# Fitting an antibody to the flagellar export chaperone FliS

How does a binder cover nonpolar side chains when charged ones lie right beside them? This helical surface of FliS, a flagellar export chaperone from Rhodospirillales, mixes isoleucines and alanines with many acidic residues and some basic ones. Burying hydrocarbon is generally favorable, while taking water away from a charge is costly unless a partner compensates.

The target sequence: MQHGDRTMPLTATAAFRSEVTRARPTRVVVMLYDEAIISLTAAIEAMEQNEIEERCNRVNVVTEIIATLHLSLDLESGGEIADQLGALYRFILGQLIRVNIHSDVAGTAKIIDLLTPLRDAWDEVDRRVADGEDSTAVETTVLSRLKAAGFRLNIHAA

The starting antibody variable domains: VH: EVQLVQSGAEVKKPGSSVKVSCKASGGGSIRLGISWVRQAPGQGLEWMGAIRPIYDTTNYAQKFQGRVTITADESTSTAYMELSSLRSEDTAVYYCARILTWRSPFHYWGQGTLVTVSS VL: NFMLTQPHSVSESPGKTVTISCTRSSGSIGSDSVQWYQQRPGSAPTTVIYEGSIRPIGVPDRFSGSIDSSSNSASLTISGLKTEDEADYYCQSYDRSAGNWIFGGGTKLTVL

Here is the predicted structure of the unmutated complex.
Amino acid sequence: MQHGDRTMPLTATAAFRSEVTRARPTRVVVMLYDEAIISLTAAIEAMEQNEIEERCNRVNVVTEIIATLHLSLDLESGGEIADQLGALYRFILGQLIRVNIHSDVAGTAKIIDLLTPLRDAWDEVDRRVADGEDSTAVETTVLSRLKAAGFRLNIHAA
Amino acid sequence: EVQLVQSGAEVKKPGSSVKVSCKASGGGSIRLGISWVRQAPGQGLEWMGAIRPIYDTTNYAQKFQGRVTITADESTSTAYMELSSLRSEDTAVYYCARILTWRSPFHYWGQGTLVTVSS
Amino acid sequence: NFMLTQPHSVSESPGKTVTISCTRSSGSIGSDSVQWYQQRPGSAPTTVIYEGSIRPIGVPDRFSGSIDSSSNSASLTISGLKTEDEADYYCQSYDRSAGNWIFGGGTKLTVL
């Protein structure tokens, strides 16, 4: 039972939770990425209208989502891709604190744009798994292709 | 808050070029990107192209490829759209709009610039 | 490239509800965000819905948006119609394969 305000994130609604419970694991990842992207977009609007409480609420939702995605990684058997996703999620968690403190619109938009190609990769994985392909092989192929296309984490001090 | 102010109306002859400016004011930045959209009289919205300085990218709709050039000067917070080889069907109101993200592209619109192409 | 198809015009009486559809010709409507813009005569467009269903701050709650995967469409619904809602309405999405912003053809709403 959430507020009726349609600007609130959908992660708190009973309808969203019910959909997540019934969805296959790869669909759940896409739904979490979408909710993070939506919440960050709403945070940008709040930053630009100087709505401090709304900004903080939206950034906190994203922090919870990214932390959940980070905790879900299989770092022992996931190889280099899992290590790179883990580094990305830790980088994003640090950036969420920074953009919130400084009300940083451009920094927030960069986080959305980091998440977007990953969301697209997971959406492709989910579609191929739904079509009967092996999830591990598809994940490896799709995520390796994204890495080869120049997706890089800029998490080191220069 | 963030406002986009465009250059004034123009009357042009066929075969010439027009360059429309779009300045972000109120502390706004064009670094996230500026899109250009036009609307012929009585017609719908038509995307022309965009520049995203944050990523050093420029993209054009295929219809305008070869005739449109979109540039940005971050030091003056001004984007420009130049359309060459003008024809009477290029008569339209030209809008700039600030791109926040690729998923939410237009929160702030310029007031529009009427370009009339007549002989 | 895909196309977004809207009805050319819709009309309804004050106080009633109208729904404007936006159908995507290829690929899934749910793969990319959908925005809705209102444009009154002589004015620049303004955003009334983004990300399929979210209202910007200041937009009345009588405006709502939804996505229907089965018909591959987005919808803008305006309840409690007022005469000031008379405007043109455009849907818009992003074609990530071509890097293009795609607008629907627009719908003229008349409030009779």
């Amino acid at each position: 039972m959430q507020h009726g305000d349609r600007t609130m994130p959908l992660t708190a609604t009973a309808a969203f939770r019910s959909e997540v419970t019934r969805a296959r694991p790869t669909r759940v990842v896409v739904m979490l990425y979408d909710e993070a992207i939506i919440s960050l977009t709403a945070a940008i609007e709040a930053m630009e209208q100087n709505e401090i409480e709304e900004r903080c609420n939206r950034v906190n939702v994203v922090t919870e989502i990214i932390a959940t995605l980070h905790l879900s990684l299989d770092l022992e058997s996931g190889g280099e891709i899992a290590d790179q996703l883990g580094a990305l999620y830790r980088f994003i968690l640090g950036q969420l604190i920074r953009v919130n403190i400084h009300s940083d619109v451009a920094g927030t938009a960069k986080i959305i744009d980091l998440l977007t190609p990953l969301r697209d990769a997971w959406d492709e994985v989910d579609r191929r798994v739904a079509d009967g392909e092996d999830s591990t092989a598809v994940e490896t192929t799709v995520l390796s292709r994204l890495k080869a296309a120049g997706f890089r984490l800029n998490i080191h001090a220069a | 808050e963030v406002q986009l102010v465009q250059s004034g109306a123009e009357v042009k002859k066929p075969g010439s070029s027009v360059k429309v400016s779009c300045k972000a004011s109120g502390g706004g930045s064009i670094r996230l990107g500026i899109s250009w959209v036009r609307q012929a009289p009585g017609q719908g919205l038509e995307w022309m192209g965009a520049i995203r300085p944050i990523y050093d990218t420029t993209n054009y709709a295929q219809k305008f490829q070869g005739r449109v050039t979109i540039t940005a000067d971050e030091s003056t917070s001004t984007a420009y759209m130049e359309l060459s080889s003008l024809r009477s069907e290029d008569t339209a109101v030209y809008y700039c709009a600030r791109i926040l993200t690729w998923r939410s592209p237009f929160h702030y619109w310029g007031q529009g610039t009427l370009v009339t192409v007549s002989s | 490239n895909f196309m977004l198809t809207q009805p050319h015009s819709v009309s309804e009486s004050p106080g009633k509800t109208v729904t404007i559809s936006c159908t995507r010709s290829s690929g899934s409507i749910g793969s990319d965000s959908v925005q809705w813009y209102q444009q009154r005569p002589g004015s620049a467009p303004t955003t009334v819905i983004y990300e399929g269903s979210i209202r910007p701050i200041g937009v009345p709650d009588r405006f709502s948006g939804s996505i229907d995967s089965s018909s591959n469409s987005a919808s803008l619904t305006i309840s409690g119609l007022k005469t000031e809602d008379e405007a043109d309405y455009y849907c818009q999405s992003y074609d990530r394969s071509a890097g293009n912003w795609i607008f629907g053809g627009g719908t003229k709403l008349t409030v009779l």

All structures and outcomes here are computed, and none rests on a measurement. Numbering runs sequentially along each chain. Binder residues are marked heavy or light, and all others belong to the target. Each step makes replacements in the template, the best design up to that point.

## Step 1: light S53Q

Problem: Is the light S53Q variant better, worse or the same as the template for binding FliS?

Solution: Better, by prediction. In the second light-chain loop, serine has no steady contact, whereas the longer glutamine just reaches target Met1, Leu10 and Ile38. Elsewhere, heavy Thr101 gains packing against Thr41 and heavy Tyr108 a hydrogen bond to Gln49, so the benefit may be partly indirect. The replacement joins the template.

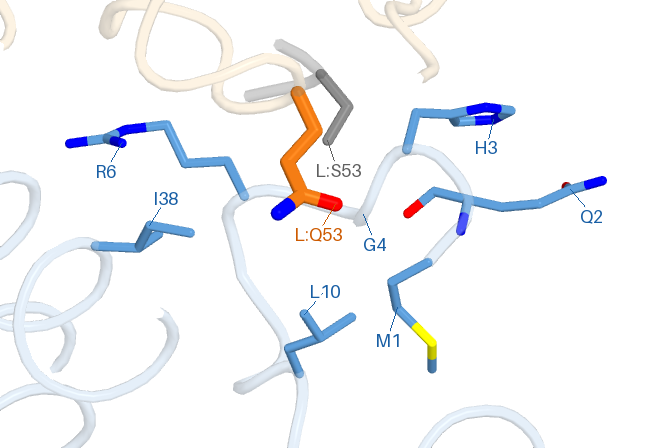
Light S53Q near target Met1, Leu10 and Ile38, with the old side chain gray, the new one orange and target residues blue. Throughout, dashed lines are the polar contacts of just the one model drawn; some don't hold up in repeat predictions, and the text doesn't count them.

## Step 2: heavy R103P, light I57S

Problem: With heavy R103P and light I57S, is binding tightened or loosened?

Solution: Loosened, as modelled. Heavy Arg103 forms a salt bridge with target Asp34 and rests against Ile37. Light Ile57 lies against a patch including Glu45, Ala46 and Gln49. Neither new residue keeps a steady contact, and the antibody shifts position. Either loss could be responsible, and the template stays.

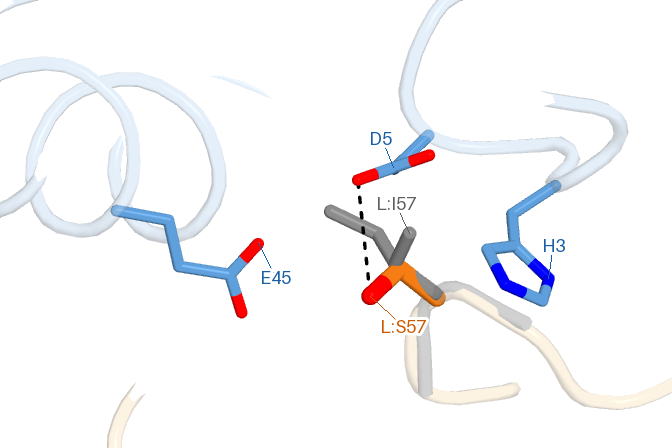
Light I57S near target His3, Asp5 and Glu45, with the old binder overlaid on the new pose.

## Step 3: heavy L100Q, light Y50F

Problem: Assume heavy L100Q and light Y50F are introduced. Is binding predicted to drop?

Solution: Yes, it is predicted to drop steeply, and no reliable complex emerges. In the template, heavy Leu100 covers target Thr41 and Ile44, while framework residue light Tyr50 hydrogen-bonds to Arg6 and Glu45. Putting an amide against hydrocarbon and deleting a bonding hydroxyl are both plausible costs.

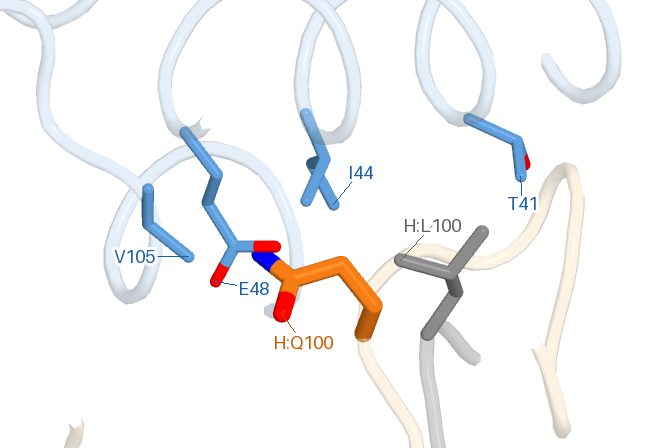
Heavy L100Q overlaid on the template's pose, near target Thr41 and Ile44.

## Step 4: light Y50H, light R96N

Problem: Are light Y50H and R96N worth making?

Solution: Probably not; binding is predicted to fall. Light His50 keeps the hydrogen bond to target Glu45 but lacks tyrosine's packing and its bond to Arg6. Light Asn96 gives up arginine's salt bridge to Asp120. Heavy Arg103 takes over that partner, leaving Asp34 and Ile37.

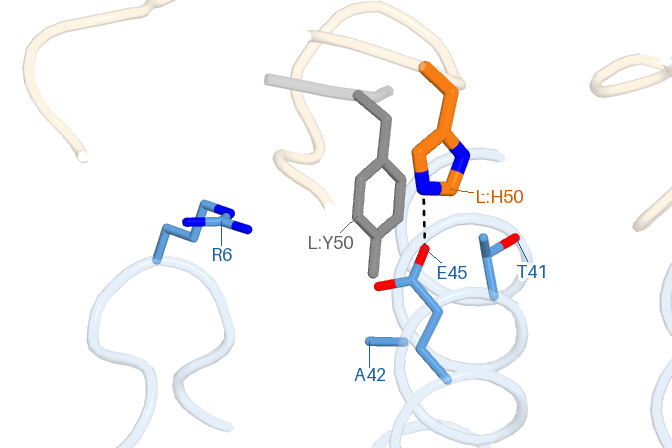
Light Y50H beside target Arg6, Thr41 and Glu45.

## Step 5: heavy S104L, light Q53H

Problem: Does the variant with heavy S104L and light Q53H bind better, worse or the same as the template?

Solution: Far worse, in the prediction, with no dependable placement on FliS. Heavy Ser104 only grazes target Thr41, and light Gln53 makes similarly faint contacts, so these explain little. Leucine may be too bulky here, but the pair leaves that unresolved.

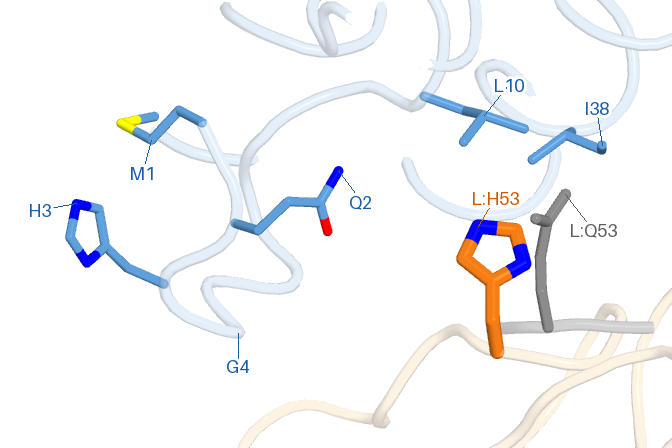
Light Q53H near target Met1, His3, Leu10 and Ile38.

## Step 6: light I57W

Problem: Does light I57W tighten or loosen binding?

Solution: It is expected to loosen it. Tryptophan keeps the backbone hydrogen bond to target Glu45 and reaches Glu54, but loses isoleucine's contacts with Arg6 and Ala46. Heavy Thr101 and heavy Arg103 also lose packing, suggesting that the large ring disturbs the wider fit.

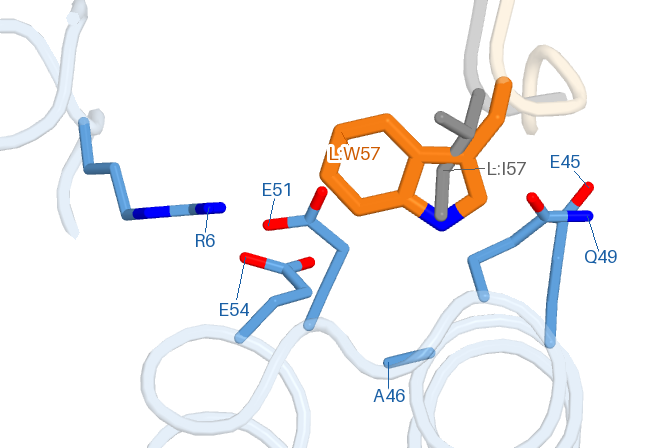
Light I57W among target Glu45, Ala46, Gln49 and Glu54.

## Step 7: light G30Y, light I57D

Problem: Suppose light G30Y and I57D are made. Is binding predicted to drop?

Solution: Yes, a large drop is predicted, and the binding geometry becomes uncertain. Light Gly30 bonds through its backbone to target Arg119, an arrangement tyrosine might strain. Light Asp57 would bring a negative charge close to Glu45 and Glu51. Repulsion is plausible, though neither replacement is tested alone.

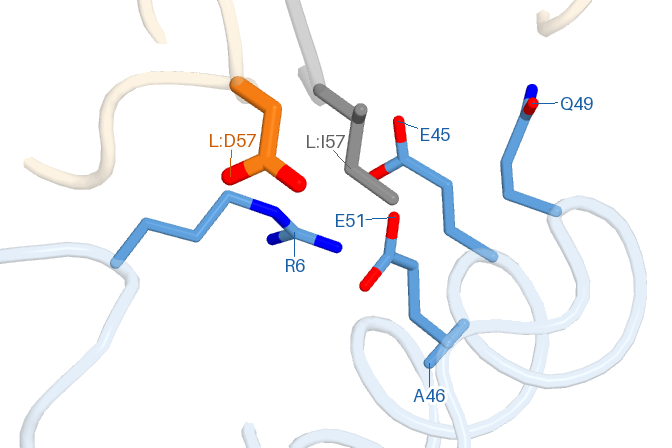
Light I57D overlaid on the template's pose, near target Glu45, Gln49 and Glu51.

## Step 8: heavy Y108R, light S31I

Problem: Consider heavy Y108R with light S31I. Is the pair worthwhile?

Solution: Probably not, as weaker binding is predicted. Heavy Tyr108 hydrogen-bonds to target Gln49, while arginine finds no lasting partner. Light Ile31 merely trades serine's glancing contacts with Arg119 and Asp123 for one with Arg127. Heavy Thr101 also leaves Thr41, and little appears to offset these losses.

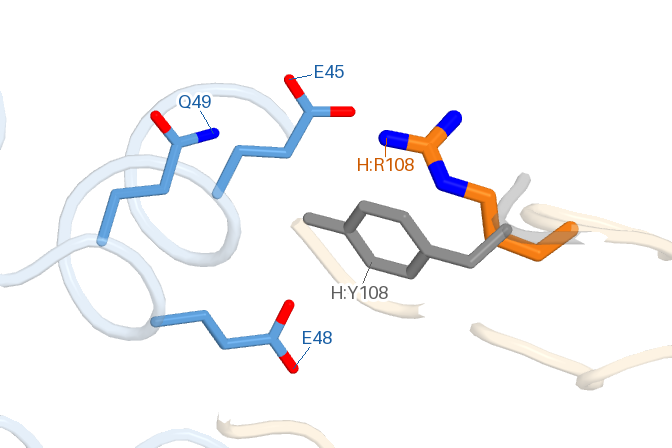
Heavy Y108R near target Glu45, Glu48 and Gln49.

## Step 9: heavy T101Y

Problem: For binding, is heavy T101Y better, worse or the same as the template?

Solution: Much worse, as computed. From the third heavy-chain loop, threonine nestles against target Thr41 and Ile112. Tyrosine retains only Ile112, the antibody moves, and neighboring heavy Leu100 loses Thr41. The space seems too tight for an aromatic ring.

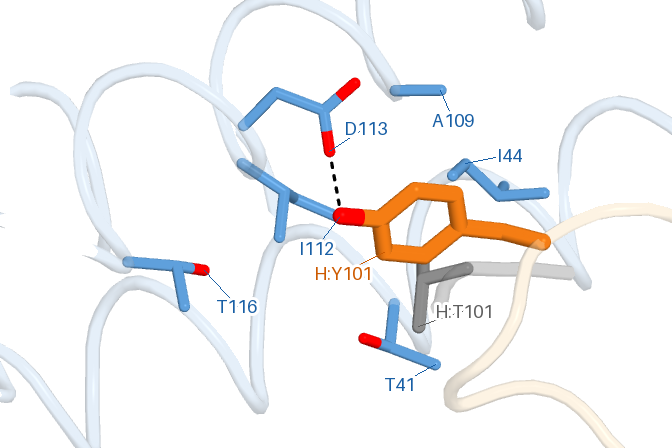
Heavy T101Y among target Thr41, Ala109 and Ile112.

## Step 10: heavy Y55K

Problem: With heavy Y55K, does binding become tighter or looser?

Solution: Far looser, by prediction, and no trustworthy pose is found. Heavy Tyr55, in the second heavy-chain loop, both leans on target Asp113 and hydrogen-bonds to it. Lysine offers a complementary charge, but its flexible chain apparently cannot stand in for the ring and hydroxyl.

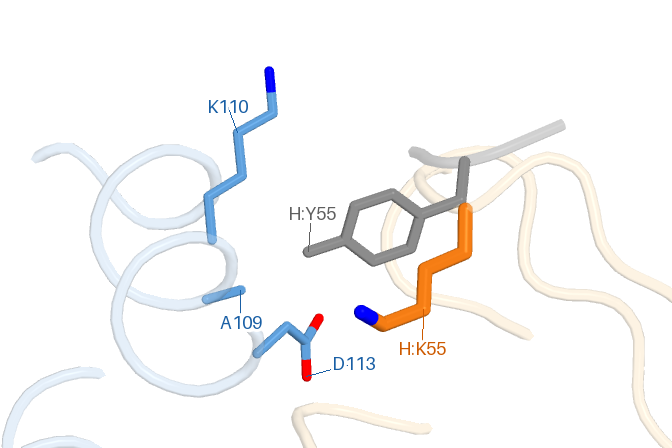
Heavy Y55K overlaid on the template's pose, near target Lys110 and Asp113.

## Step 11: heavy L100F, light I54M

Problem: Assume heavy L100F and light I54M are introduced. Is binding predicted to drop?

Solution: No, it is predicted to rise. Heavy Phe100 keeps leucine's contacts with target Thr41 and Ile44 and extends to Glu45, while light Met54 stays against Ile38. Light Ser31 and light Arg96 gain polar contacts with Asp123, although heavy Tyr108 loses its bond to Gln49. Fuller nonpolar coverage may explain the gain, but the credit cannot be divided. Both replacements enter the template.

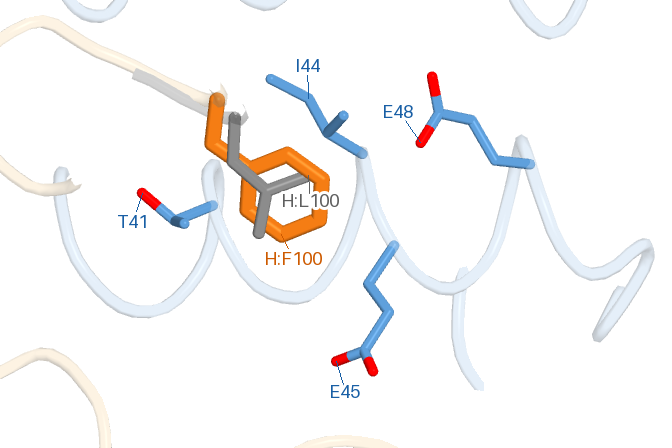
Heavy L100F beside target Thr41, Ile44 and Glu45.

## Step 12: heavy Y55R

Problem: Is heavy Y55R worth making?

Solution: Probably not; predicted binding falls sharply. Arginine exchanges tyrosine's hydrogen bond to target Asp113 for a salt bridge, but heavy Arg52 loses its own bridge to that residue. Together with the lysine result, this suggests that a second positive charge competes where neutral tyrosine cooperates.

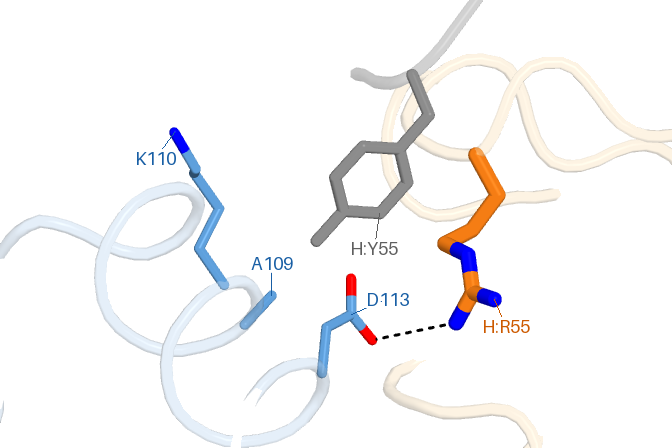
Heavy Y55R beside target Ala109, Lys110 and Asp113.

## Step 13: heavy S29A

Problem: Is the heavy S29A variant a better, worse or equal binder compared with the template?

Solution: Better, as modelled. Neither serine nor alanine makes steady contact from this spot in the first heavy-chain loop. Nearby, heavy Leu32 moves from target Val105 to Ala106 and Ala109, and heavy Thr101 gains Ala109, while heavy Ile54 and heavy Tyr55 lose some packing. The loop may settle differently, but no direct contact explains the gain. The template now includes this alanine.

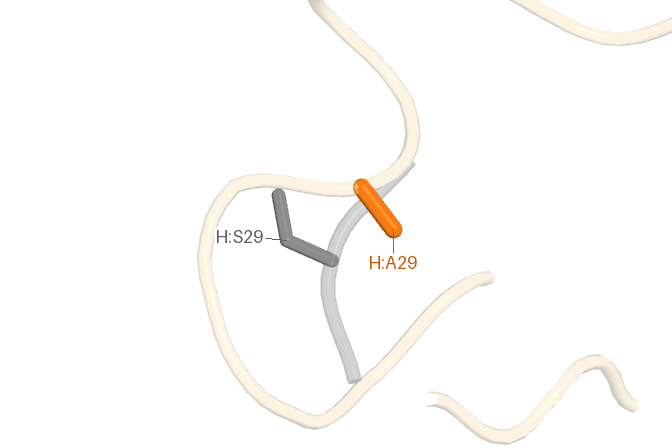
Heavy S29A, with no target residue near enough to draw.

## Step 14: heavy F100I, light Q53S

Problem: With heavy F100I and light Q53S, is binding tightened or loosened?

Solution: Greatly loosened, according to the prediction. Heavy Ile100 touches target Ile44 but misses Thr41, perhaps because its branched shape spans less than the ring. Light Gln53 by now rests on His3 and hydrogen-bonds to it, and returning to serine removes both interactions. Salt bridges to Asp34 and Asp113 also disappear.

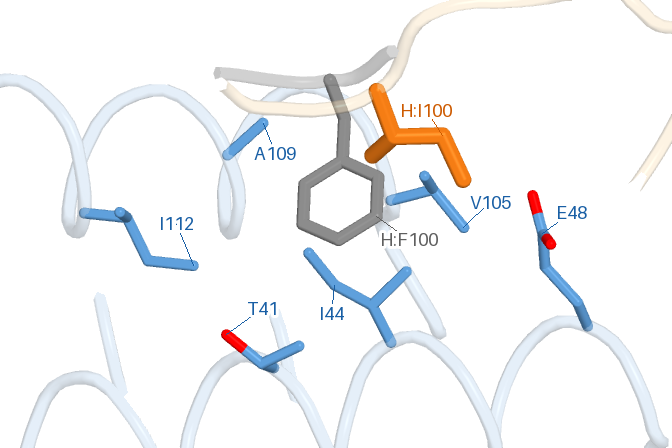
Heavy F100I near target Thr41, Ile44 and Glu48.

## Step 15: light G30P, light R96N

Problem: Suppose light G30P and R96N are made. Is binding predicted to drop?

Solution: No, it is predicted to stay about level. Light Pro30 loses glycine's backbone bond to target Arg119. Light Asn96 surrenders salt bridges to Asp120 and Asp123, but also removes a positive charge near Arg119. That relief may compensate, as may heavy Arg103 switching from Asp34 to Asp120. The template is unchanged.

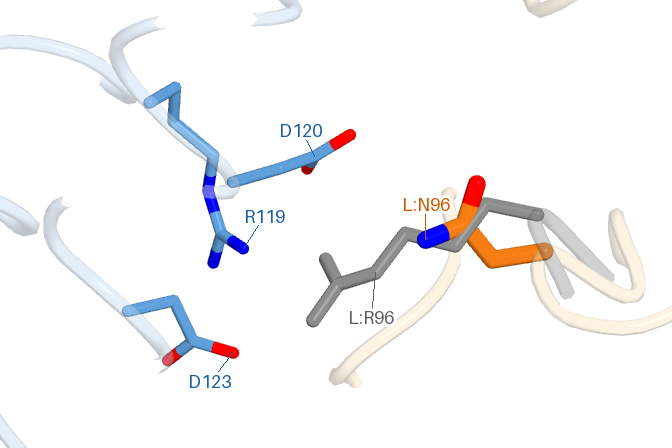
Light R96N near target Arg119, Asp120 and Asp123.

## Step 16: light Y50L, light E51R

Problem: Consider light Y50L with E51R. Is the pair worthwhile?

Solution: Probably not; binding is expected to weaken. Light Leu50 loses tyrosine's contact with target Thr41 and has no hydroxyl for Glu45. Light Arg51 reaches Ile37 and Thr41 as well as glutamate's partner, Ile38. However, the antibody repositions and heavy Arg103 leaves Asp34 and Ile37, so the extra reach seems insufficient.

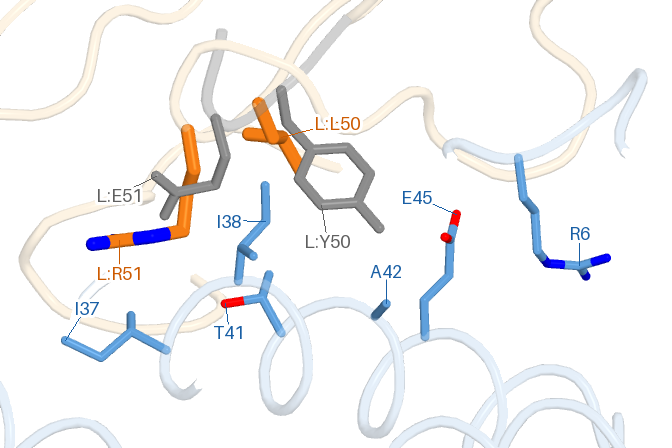
Light E51R and Y50L near target Ile37, Ile38, Thr41 and Glu45.

## Step 17: heavy T101D

Problem: Does heavy T101D bind better, worse or the same as the template?

Solution: Far worse, by prediction, leaving no convincing complex. Threonine sits against target Ala109 and Ile112. Aspartate is similar in size, but would probably bury a charge on this nonpolar patch, close to acidic Asp113.

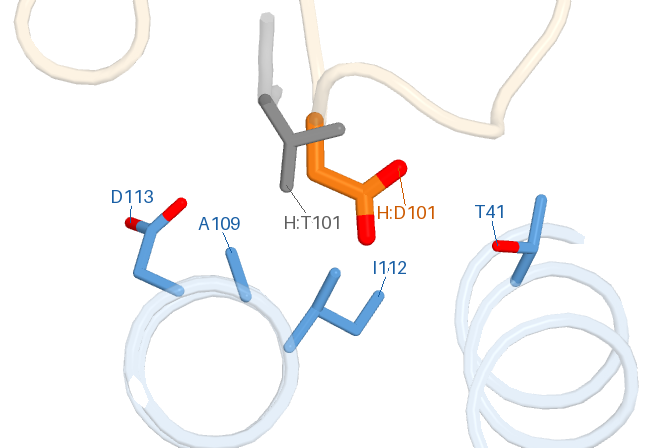
Heavy T101D overlaid on the template's pose, near target Ala109, Ile112 and Asp113.

## What FliS asks of a binder

The best design carries heavy S29A and L100F with light S53Q and I54M, and is predicted to bind far better than the start.

Its sequence: VH: EVQLVQSGAEVKKPGSSVKVSCKASGGGAIRLGISWVRQAPGQGLEWMGAIRPIYDTTNYAQKFQGRVTITADESTSTAYMELSSLRSEDTAVYYCARIFTWRSPFHYWGQGTLVTVSS VL: NFMLTQPHSVSESPGKTVTISCTRSSGSIGSDSVQWYQQRPGSAPTTVIYEGQMRPIGVPDRFSGSIDSSSNSASLTISGLKTEDEADYYCQSYDRSAGNWIFGGGTKLTVL

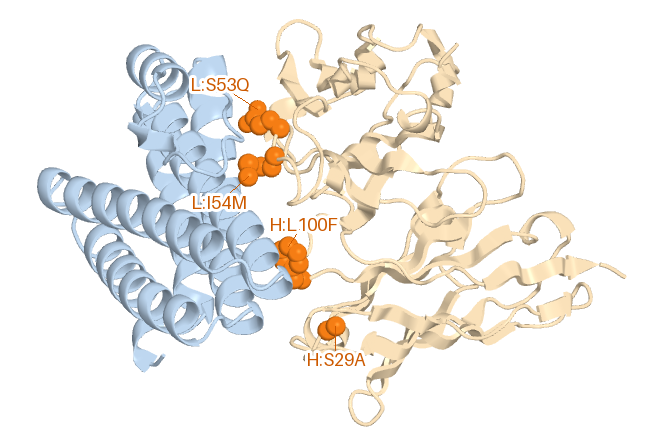
The final complex, with the target pale blue, the binder pale orange and side chains that differ from the start as orange spheres.

At the center, the predictions favor uncharged side chains of fitting size: a broad hydrophobe such as heavy Phe100 over target Thr41 and Ile44, and small heavy Thr101 against Ala109 and Ile112. Nonpolar light Met54 covers Ile38, and light Ile57 lies along Glu45 and Gln49.

Among the acids, they favor tyrosine hydrogen bonds, from heavy Tyr55 to Asp113 and light Tyr50 to Glu45. Heavy Arg52, heavy Arg98 and heavy Arg103 supply salt bridges to Asp113, Glu48 and Asp34, respectively, while light Arg96 appears more negotiable. At the margins, light Gln53 has the length to reach His3, and heavy Ala29 seems to help indirectly. The preferences at heavy position 100 and light positions 50, 54 and 96 rest only on paired replacements.

The predictions argue against bulk or negative charge at heavy position 101, against tryptophan and possibly small polar residues at light position 57, and against positive charge at heavy position 55, even with an acid beside it.